Biochemist: The target is a domain of the bovine cation-independent mannose-6-phosphate receptor: LLCGVSDGKQRFDLSALARHSELEQNWEAVDGSQREAEKKHFFINICHRVLQTGQARGCPEDAAVCAVDKNGSKNLGRFISSPTREKGNIQLSYSDGDECGGGQKIITNITLMCKPGDLESAPVLTTSRADGCFYEFEWRTAAACVL

The starting antibody Fv is: VH: QVQLVQSGAEVKKPGASVKVSCKAFGYTFTDYYLHWVRQAPGQGLEWVGWINPNSGGTNYAQKFKGRVTMTRDTSISTAYMELSRLRSDDTAVYYCARDEGYSYGFFDYWGQGTMVTVSS VL: DIQMTQSPSSVSASVGDRVTIACRASQSISSYLNWYQQRPGKAPQLLIYAASSLQSGVPSRFSGSGSGTDFTLTINSLQPEDFATYYCQQDYRIPYTFGGGTKLEIK

Structure prediction before any mutation:
């Protein structure tokens, strides 16, 4: 597995976003559209499983994205595919998450978009499918810029 | 008034199983994780695992995986811990304890404890 | 697993004394450190969470400090009811682990 993508002319490397050490923190997003008791917190890592620390300490060991709420924690997808180029952006597709009904397993896509000079941004939840089987985040970051 | 009331003391032989209950009063049972923590006589505290009473989901310390099962009955606000293949070093007081919220990890209310004695 | 080391293992002090108990984690746990009091024959009771936050109903003579690996519990004016064993506990990652305890004896 690679934490980058090359199309022969341009190279991209997402490694700066990876969190490997318990001294670091997962990236976070919150679904603020829900009532307080039903709010989900999302813990996200790039090219690596989430760190099981703080409020993410109950997350499944192999999750690259983990949702936490009053019901517990869920695996929203694993890092088992390398990032790809998608319509000028970079996409990470985390798959093989927890079961979500009908024999399906949860998938999470992260679309990373170049924003020069900004390494302090955060992923933003853009899609949460009603059947609980698909999540989509967008992330504007300098890490997604061509090398 | 938040209260956790546990089942009475048990005496067991090696190889048997024990099931300890913990009934919750004074709060919404399904909103708070419950943990099990044990204390051997004269010794310190050891975390066994947690259960999310809302979902039934559990997490166990590695040394107990395969021997411990945590369950609950939401209709009577009661959690259970069953420990199988008992050994003499399982002799301890077993406490249930409420997590202050979901996944916070500090225990604001404790049951009175259940002494489990394993002797031949 | 994260090991929690308490010192001293026991201490004798007089009513009115200031007592400090130390807790050290084998790796950084940020501020995910809690303190409990256990009186003889009773269940533990939460004193302090998140290293320094005082639990509701706990007397203000108790305080906690520290972050990372080194933490302290301080009792500023020891009272007779403070005779107990004190435990630190990390909730940074599972398995949650406790220190070995510090037994406080009143002279």
């Amino acid at each position: 597995l690679l934490c980058g993508v090359s199309d022969g002319k341009q190279r991209f490397d997402l490694s700066a976003l990876a969190r490997h050490s318990e001294l670091e923190q997962n990236w976070e997003a919150v679904d603020g559209s829900q009532r307080e008791a039903e709010k989900k917190h999302f813990f996200i890592n790039i090219c690596h499983r989430v760190l099981q620390t703080g409020q993410a300490r109950g997350c499944p060991e192999d999750a690259a994205v983990c949702a936490v709420d009053k019901n517990g924690s869920k695996n929203l997808g694993r890092f088992i595919s390398s990032p790809t180029r998608e319509k000028g952006n970079i996409q990470l597709s985390y798959s093989d998450g927890d079961e979500c009904g009908g024999g399906q397993k949860i998938i999470t896509n992260i679309t990373l978009m170049c924003k020069p000079g900004d390494l302090e941004s955060a992923p933003v939840l853009t899609t949460s499918r009603a059947d609980g089987c698909f999540y989509e985040f967008e992330w504007r970051t300098a890490a997604a810029c061509v090398l | 008034q938040v209260q956790l009331v546990q089942s009475g003391a048990e005496v067991k032989k090696p190889g048997a199983s024990v099931k300890v209950s913990c009934k919750a009063f004074g709060y919404t049972f399904t909103d708070y994780y419950l943990h099990w923590v044990r204390q051997a006589p004269g010794q310190g505290l050891e975390w066994v695992g947690w259960i999310n009473p809302n979902s039934g989901g559990t997490n166990y310390a590695q040394k107990f995986k395969g021997r411990v099962t945590m369950t609950r009955d939401t209709s009577i606000s009661t959690a259970y811990m069953e420990l199988s293949r008992l050994r003499s070093d399982d002799t301890a007081v077993y406490y249930c304890a409420r997590d202050e919220g979901y996944s916070y990890g500090f225990f604001d209310y404790w049951g009175q404890g259940t002494m489990v004695t394993v002797s031949s | 697993d994260i090991q929690m080391t308490q010192s001293p293992s026991s201490v004798s002090a007089s009513v009115g004394d200031r007592v400090t108990i130390a807790c050290r984690a084998s790796q950084s746990i940020s501020s995910y450190l809690n303190w409990y009091q256990q009186r003889p024959g009773k269940a533990p009771q939460l004193l302090i969470y998140a290293a320094s936050s005082l639990q509701s109903g706990v007397p203000s003579r108790f305080s906690g400090s520290g972050s990372g690996t080194d933490f302290t519990l301080t009792i500023n004016s020891l009272q007779p009811e403070d005779f107990a064993t004190y435990y630190c506990q990390q909730d940074y990652r599972i398995p949650y682990t406790f220190g070995g305890g510090t037994k406080l004896e009143i002279k």

Structural biologist: None of these binders has been made or assayed, so all structures and outcomes are predictions.

Biochemist: Numbering each chain sequentially, with H: and L: for the antibody and no prefix for the target, what do L:S30Y and L:D91S do?

Structural biologist: They are predicted to be neutral. The starting Fv has no reliable placement on the target, and adding a ring to CDR-L1 while removing a charge from CDR-L3 doesn't supply one.

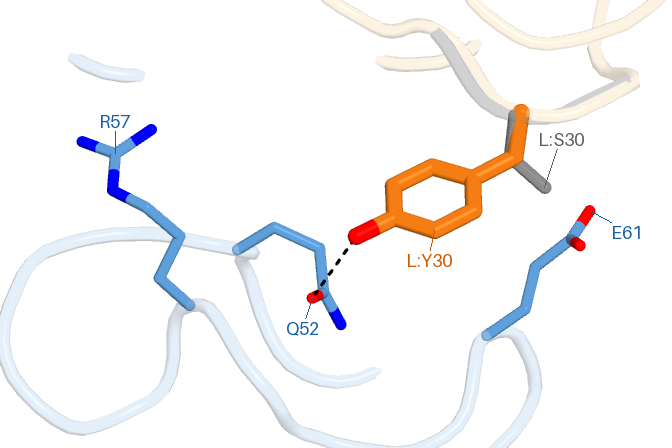
L:S30Y near Q52, R57 and E61, with the old binder overlaid on the new pose, the old side chain gray, the new one orange and target residues blue. Only one of the repeated predictions is pictured each time, with dashes for its possible hydrogen bonds; the text counts only contacts that most of the models share.

Biochemist: What about H:N59Y with L:D91S?

Structural biologist: That mutant ranks just as low as the start. Even with a larger, aromatic side chain in CDR-H2, the binding mode stays undefined.

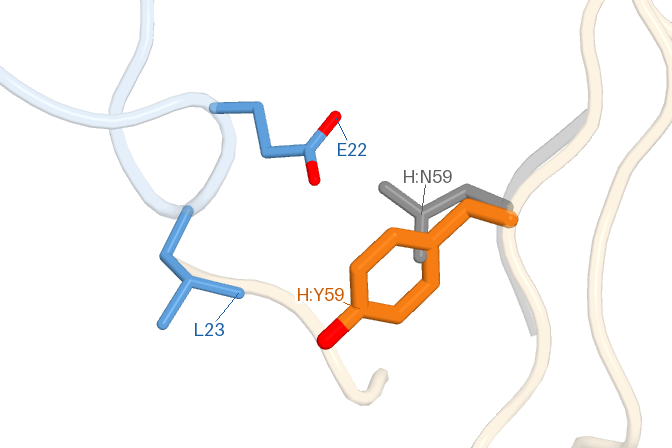
H:N59Y near E22 and L23, with the old binder overlaid on the new pose.

Biochemist: And H:Y33W with L:D91S?

Structural biologist: Predicted affinity is unchanged. Tryptophan offers more packing surface in CDR-H1, but the model is too uncertain to assign it a partner.

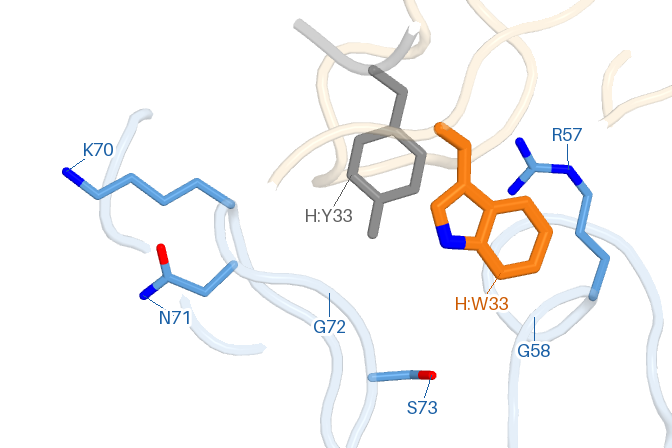
H:Y33W with R57, G58, K70, N71, G72 and S73.

Biochemist: Suppose L:D91S is paired with H:S103D.

Structural biologist: It scores level with the start, which remains the current lead. In effect a negative charge moves from CDR-L3 to CDR-H3, and no dependable contacts emerge.

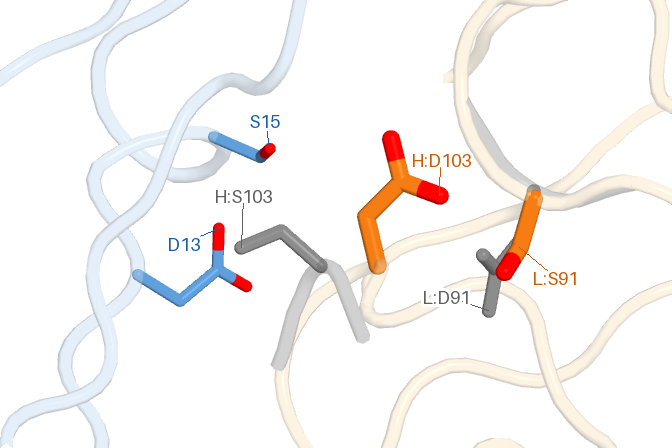
H:S103D and L:D91S with D13 and S15, the old binder overlaid on the new pose.

Biochemist: How do H:D31Q, H:S55Y and L:Y92N fare?

Structural biologist: The combination is neutral in the prediction and isn't kept. With neither version docked convincingly, I can say little about the individual positions.

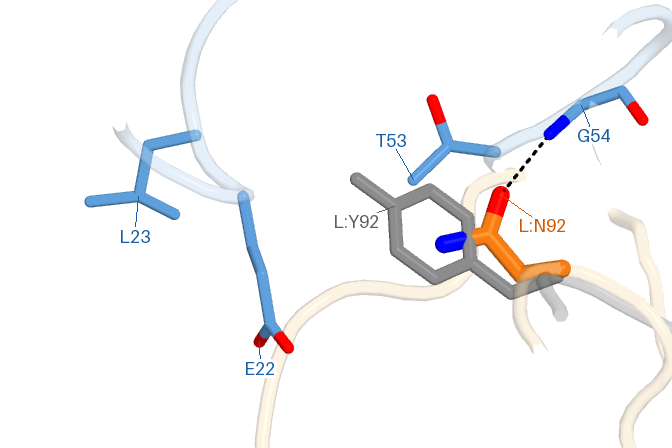
L:Y92N near E22, L23, T53 and G54.

Biochemist: What happens with H:D31G, L:D91S and L:Y96E?

Structural biologist: The modelled interface improves greatly, and this becomes the current lead. A defined pose appears around the target's R57, which forms a salt bridge with L:E96 and a hydrogen bond with the backbone of L:S91. H:G31 has no stable contact. Pairing the positive arginine with a carboxylate plausibly anchors the complex, although the three changes aren't separated here.

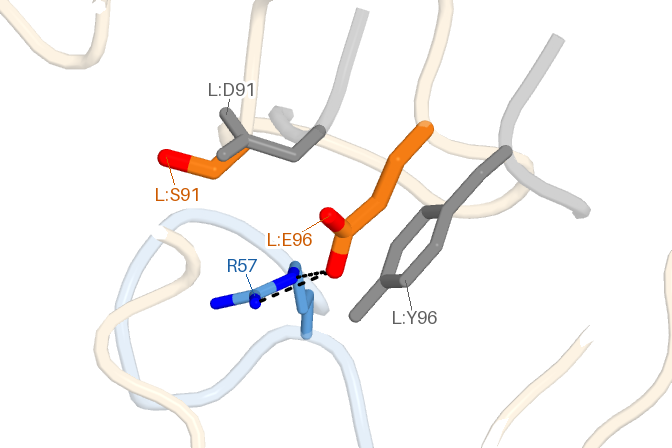
L:D91S and L:Y96E beside the target's R57.

Biochemist: From that lead, what do H:G31D and L:E96W give?

Structural biologist: Predicted affinity falls sharply, so both are dropped. The pose is no longer trustworthy. Tryptophan cannot replace the salt bridge from L:E96 to R57, and since H:G31 has no steady contact to lose, I suspect the light-chain change.

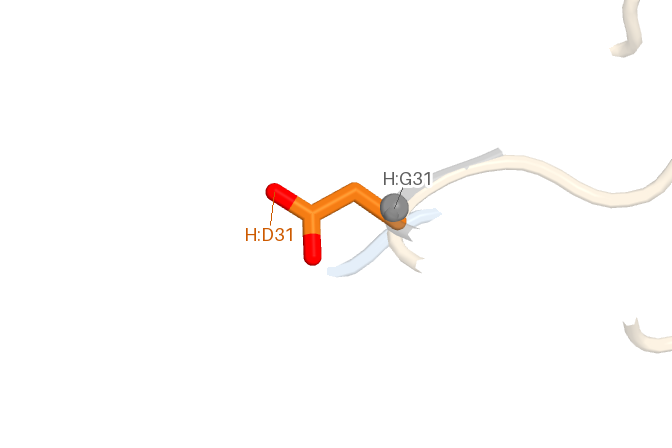
H:G31D, with the old binder overlaid on the new pose and no target residue close enough to draw.

Biochemist: Take H:Y33F, H:W50D, H:S103Q and L:R93K together.

Structural biologist: That mutant scores far below the current lead and has no settled orientation. In the lead, H:W50 rests against R57 and G58, while H:S103 hydrogen-bonds to the Q55 backbone and, through its own backbone, to R57. L:R93 lies against T53 and forms a salt bridge with E22, and H:Y33 only grazes G72 and S73. Trading a broad indole for a small acid looks the most disruptive, but any of the four could contribute.

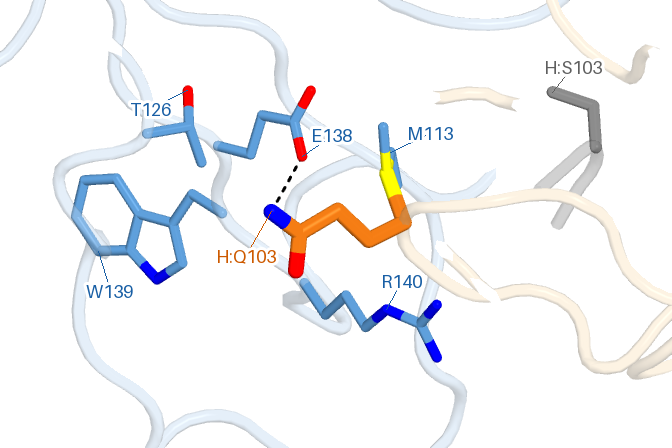
H:S103Q with M113, T126, E138, W139 and R140, the old binder overlaid on the new pose.

Biochemist: What about H:G31D, H:G57R, H:D99E, L:I94F and L:E96Y?

Structural biologist: This ranks higher, and all five carry forward. The salt bridge to the target's R57 switches chains: H:D99 hardly reaches it, whereas H:E99, one methylene longer, pairs with it. L:Y96 now packs against that arginine and hydrogen-bonds to it, and L:F94 takes over the packing from isoleucine. H:D31 brushes K70 and N71, while the antibody's own H:R57, like the glycine before it, finds no consistent partner.

Elsewhere, L:Y32 gains a hydrogen bond to the Q55 backbone and L:Y92 settles against G54, though H:W50 loses its packing and H:S103 its bond to Q55. Giving the target's arginine both a countercharge and aromatic neighbours may explain the net gain.

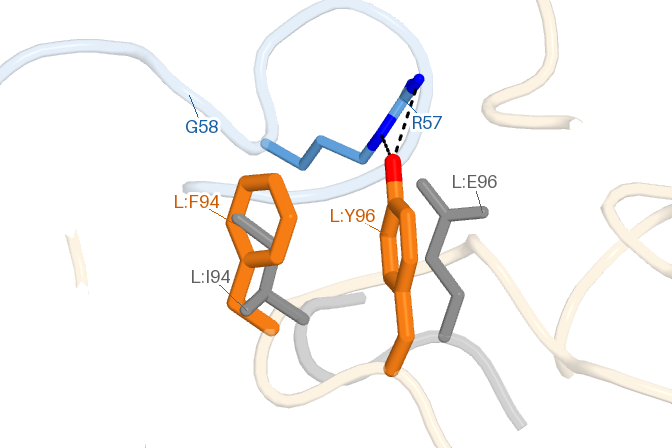
L:I94F and L:E96Y beside the target's R57 and G58.

Biochemist: How does the model respond to L:S91Y and L:F94E?

Structural biologist: The pair is predicted to be strongly deleterious, so the lead stands. L:S91 bonds to R57 through its backbone and L:F94 packs against it, but the mutant has no credible pose. Tyrosine may crowd a space that suits serine, and glutamate removes a hydrophobic surface. Apparently, adding an acid near the arginine is no guarantee of a gain.

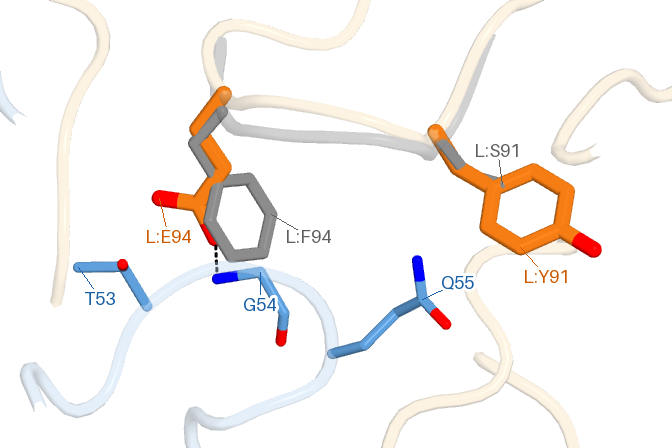
L:F94E and L:S91Y with T53, G54 and Q55, the old binder overlaid on the new pose.

Biochemist: And the reversions H:E99D and L:F94I?

Structural biologist: The modelled interface deteriorates badly, and neither is kept. The salt bridge from H:E99 and the packing from L:F94, both on R57, give way to an uncertain placement. Aspartate is probably too short now that L:96 supplies no acid, though losing the ring could also matter.

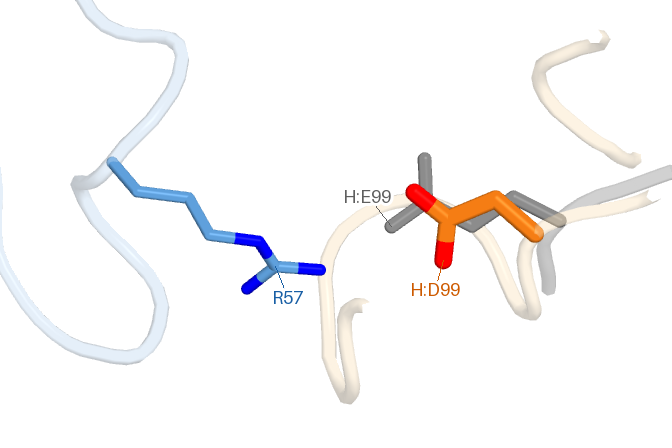
H:E99D beside the target's R57.

Biochemist: What comes of H:D31Q, L:Y32T and L:Y92H?

Structural biologist: They rank far lower than the current lead, with no clear binding mode. In the lead, H:D31 makes only glancing contact, but both tyrosines are well engaged. L:Y32 covers G54 and bonds to the Q55 backbone. L:Y92 lies on T53 and G54, bonds to the E22 backbone and pairs main chain to main chain with G54. Glycine leaves the backbone accessible to a flat ring, so the smaller replacements probably sacrifice both cover and reach.

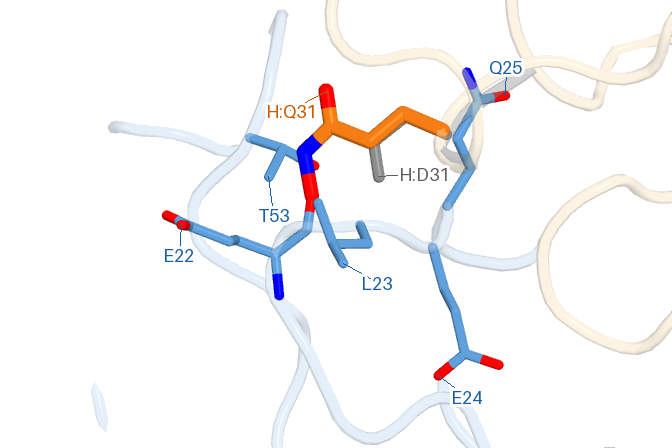
H:D31Q with E22, L23, E24, Q25 and T53, the old binder overlaid on the new pose.

Biochemist: Consider H:R57G, H:E99G, H:G101D, H:F106Y and L:F94I.

Structural biologist: Predicted affinity rises, making this the current lead. H:G99 gives up the salt bridge and L:I94 only skims the target's R57. However, H:D101 bonds to that arginine through its backbone, where the glycine had no lasting contact. H:Y102 gains hydrogen bonds to the K39 backbone and, through its own backbone, to Q55, and H:W50 meets G58 again. Neither H:57 nor H:106 steadily touches the target before or after.

My inference is that CDR-H3 adopts a better-fitting shape, perhaps helped by glycine's flexibility, but no single change can take the credit.

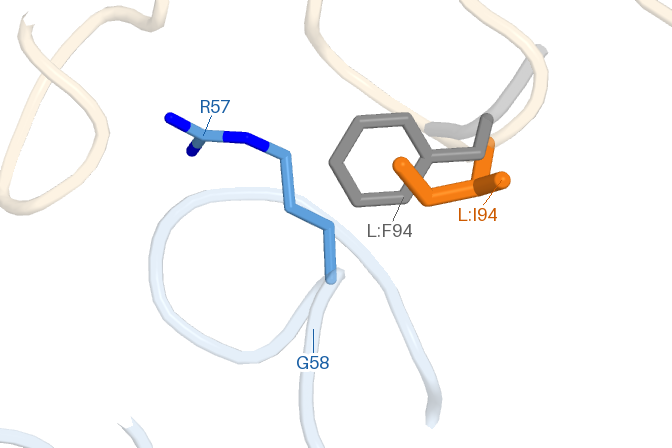
L:F94I beside the target's R57 and G58.

Biochemist: What do H:G99D, H:D101G and H:Y106F do?

Structural biologist: That mutant scores far below the lead and is set aside. The defined pose is lost, and with it the backbone bond from H:D101 to R57. This sequence is simply the start plus L:D91S, so that serine is insufficient alone, and the three CDR-H3 residues matter as a group.

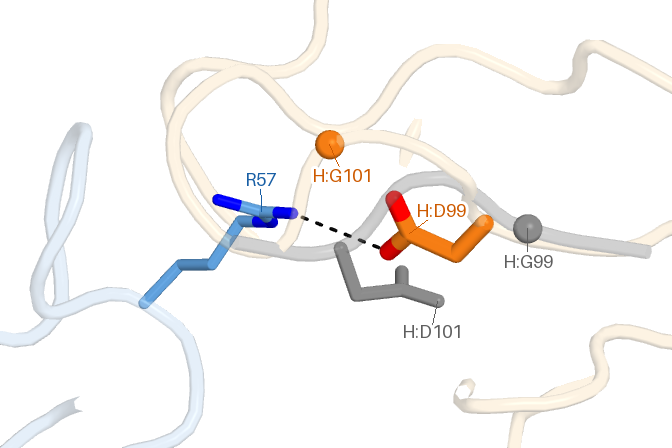
H:D101G and H:G99D with the target's R57.

Biochemist: And H:G99E by itself?

Structural biologist: It is predicted to be deleterious, so glycine stays. Glutamate restores the salt bridge to R57, but H:D101 loses its backbone bond there. H:Y102 gives up its hydrogen bonds to K39 and H41 and instead engages R57 and the G58 backbone. The value of H:E99 seems to depend on its neighbours: it suits the earlier loop, yet here it appears to disturb a better arrangement.

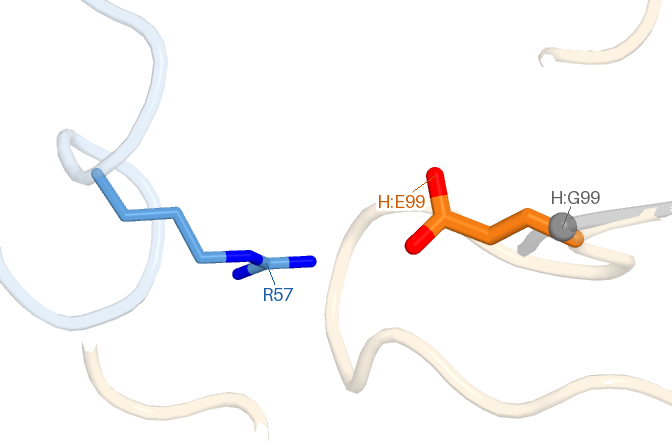
H:G99E beside the target's R57.

Biochemist: Which design ranks highest overall?

Structural biologist: The one carrying H:D99G, H:G101D, H:F106Y and L:D91S relative to the start. It scores far above the starting Fv, though its predicted interface is only moderately confident. Its sequence is: VH: QVQLVQSGAEVKKPGASVKVSCKAFGYTFTDYYLHWVRQAPGQGLEWVGWINPNSGGTNYAQKFKGRVTMTRDTSISTAYMELSRLRSDDTAVYYCARGEDYSYGYFDYWGQGTMVTVSS VL: DIQMTQSPSSVSASVGDRVTIACRASQSISSYLNWYQQRPGKAPQLLIYAASSLQSGVPSRFSGSGSGTDFTLTINSLQPEDFATYYCQQSYRIPYTFGGGTKLEIK

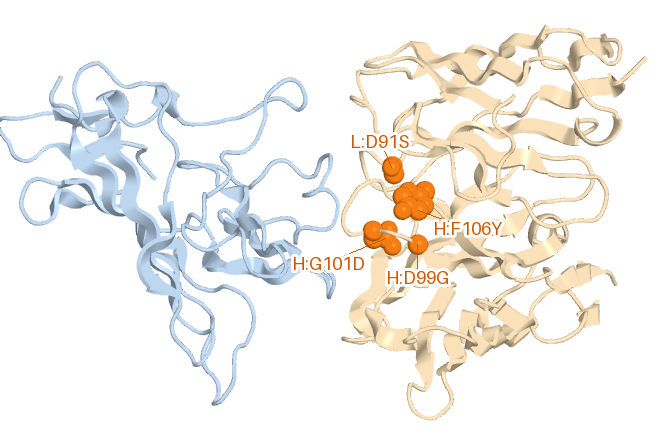
The whole final complex, with the target pale blue, the binder pale orange and side chains that differ from the start as orange spheres.

Biochemist: So what does this target want from a binder?

Structural biologist: The predictions favor surrounding the target's R57, with tyrosine at L:96 and backbone hydrogen bonds from L:S91, H:D101 and H:S103. Every improved lead also has a new acidic residue contacting that arginine, at L:96, H:99 or H:101, although the best makes no salt bridge to it.

They also favor aromatic side chains on the neighbouring surface: L:Y32 and L:Y92 along T53 to Q55, H:W50 on G58, H:Y33 on G72, and H:Y102 against H41 and V68 to K70. Polar partners complete the interface, with salt bridges from H:D31 to K70 and L:R93 to E22, and hydrogen bonds from L:Q27 to E22 and H:N52 to the N71 backbone.

On the evidence of combined changes, the models argue against shrinking L:Y32 and L:Y92, putting bulk at L:91, or placing acids at H:50 and L:94. Once CDR-H3 carries H:D101 and H:Y106, they favor glycine over glutamate at H:99, preserving the loop's hydrogen bonds even at the cost of a salt bridge.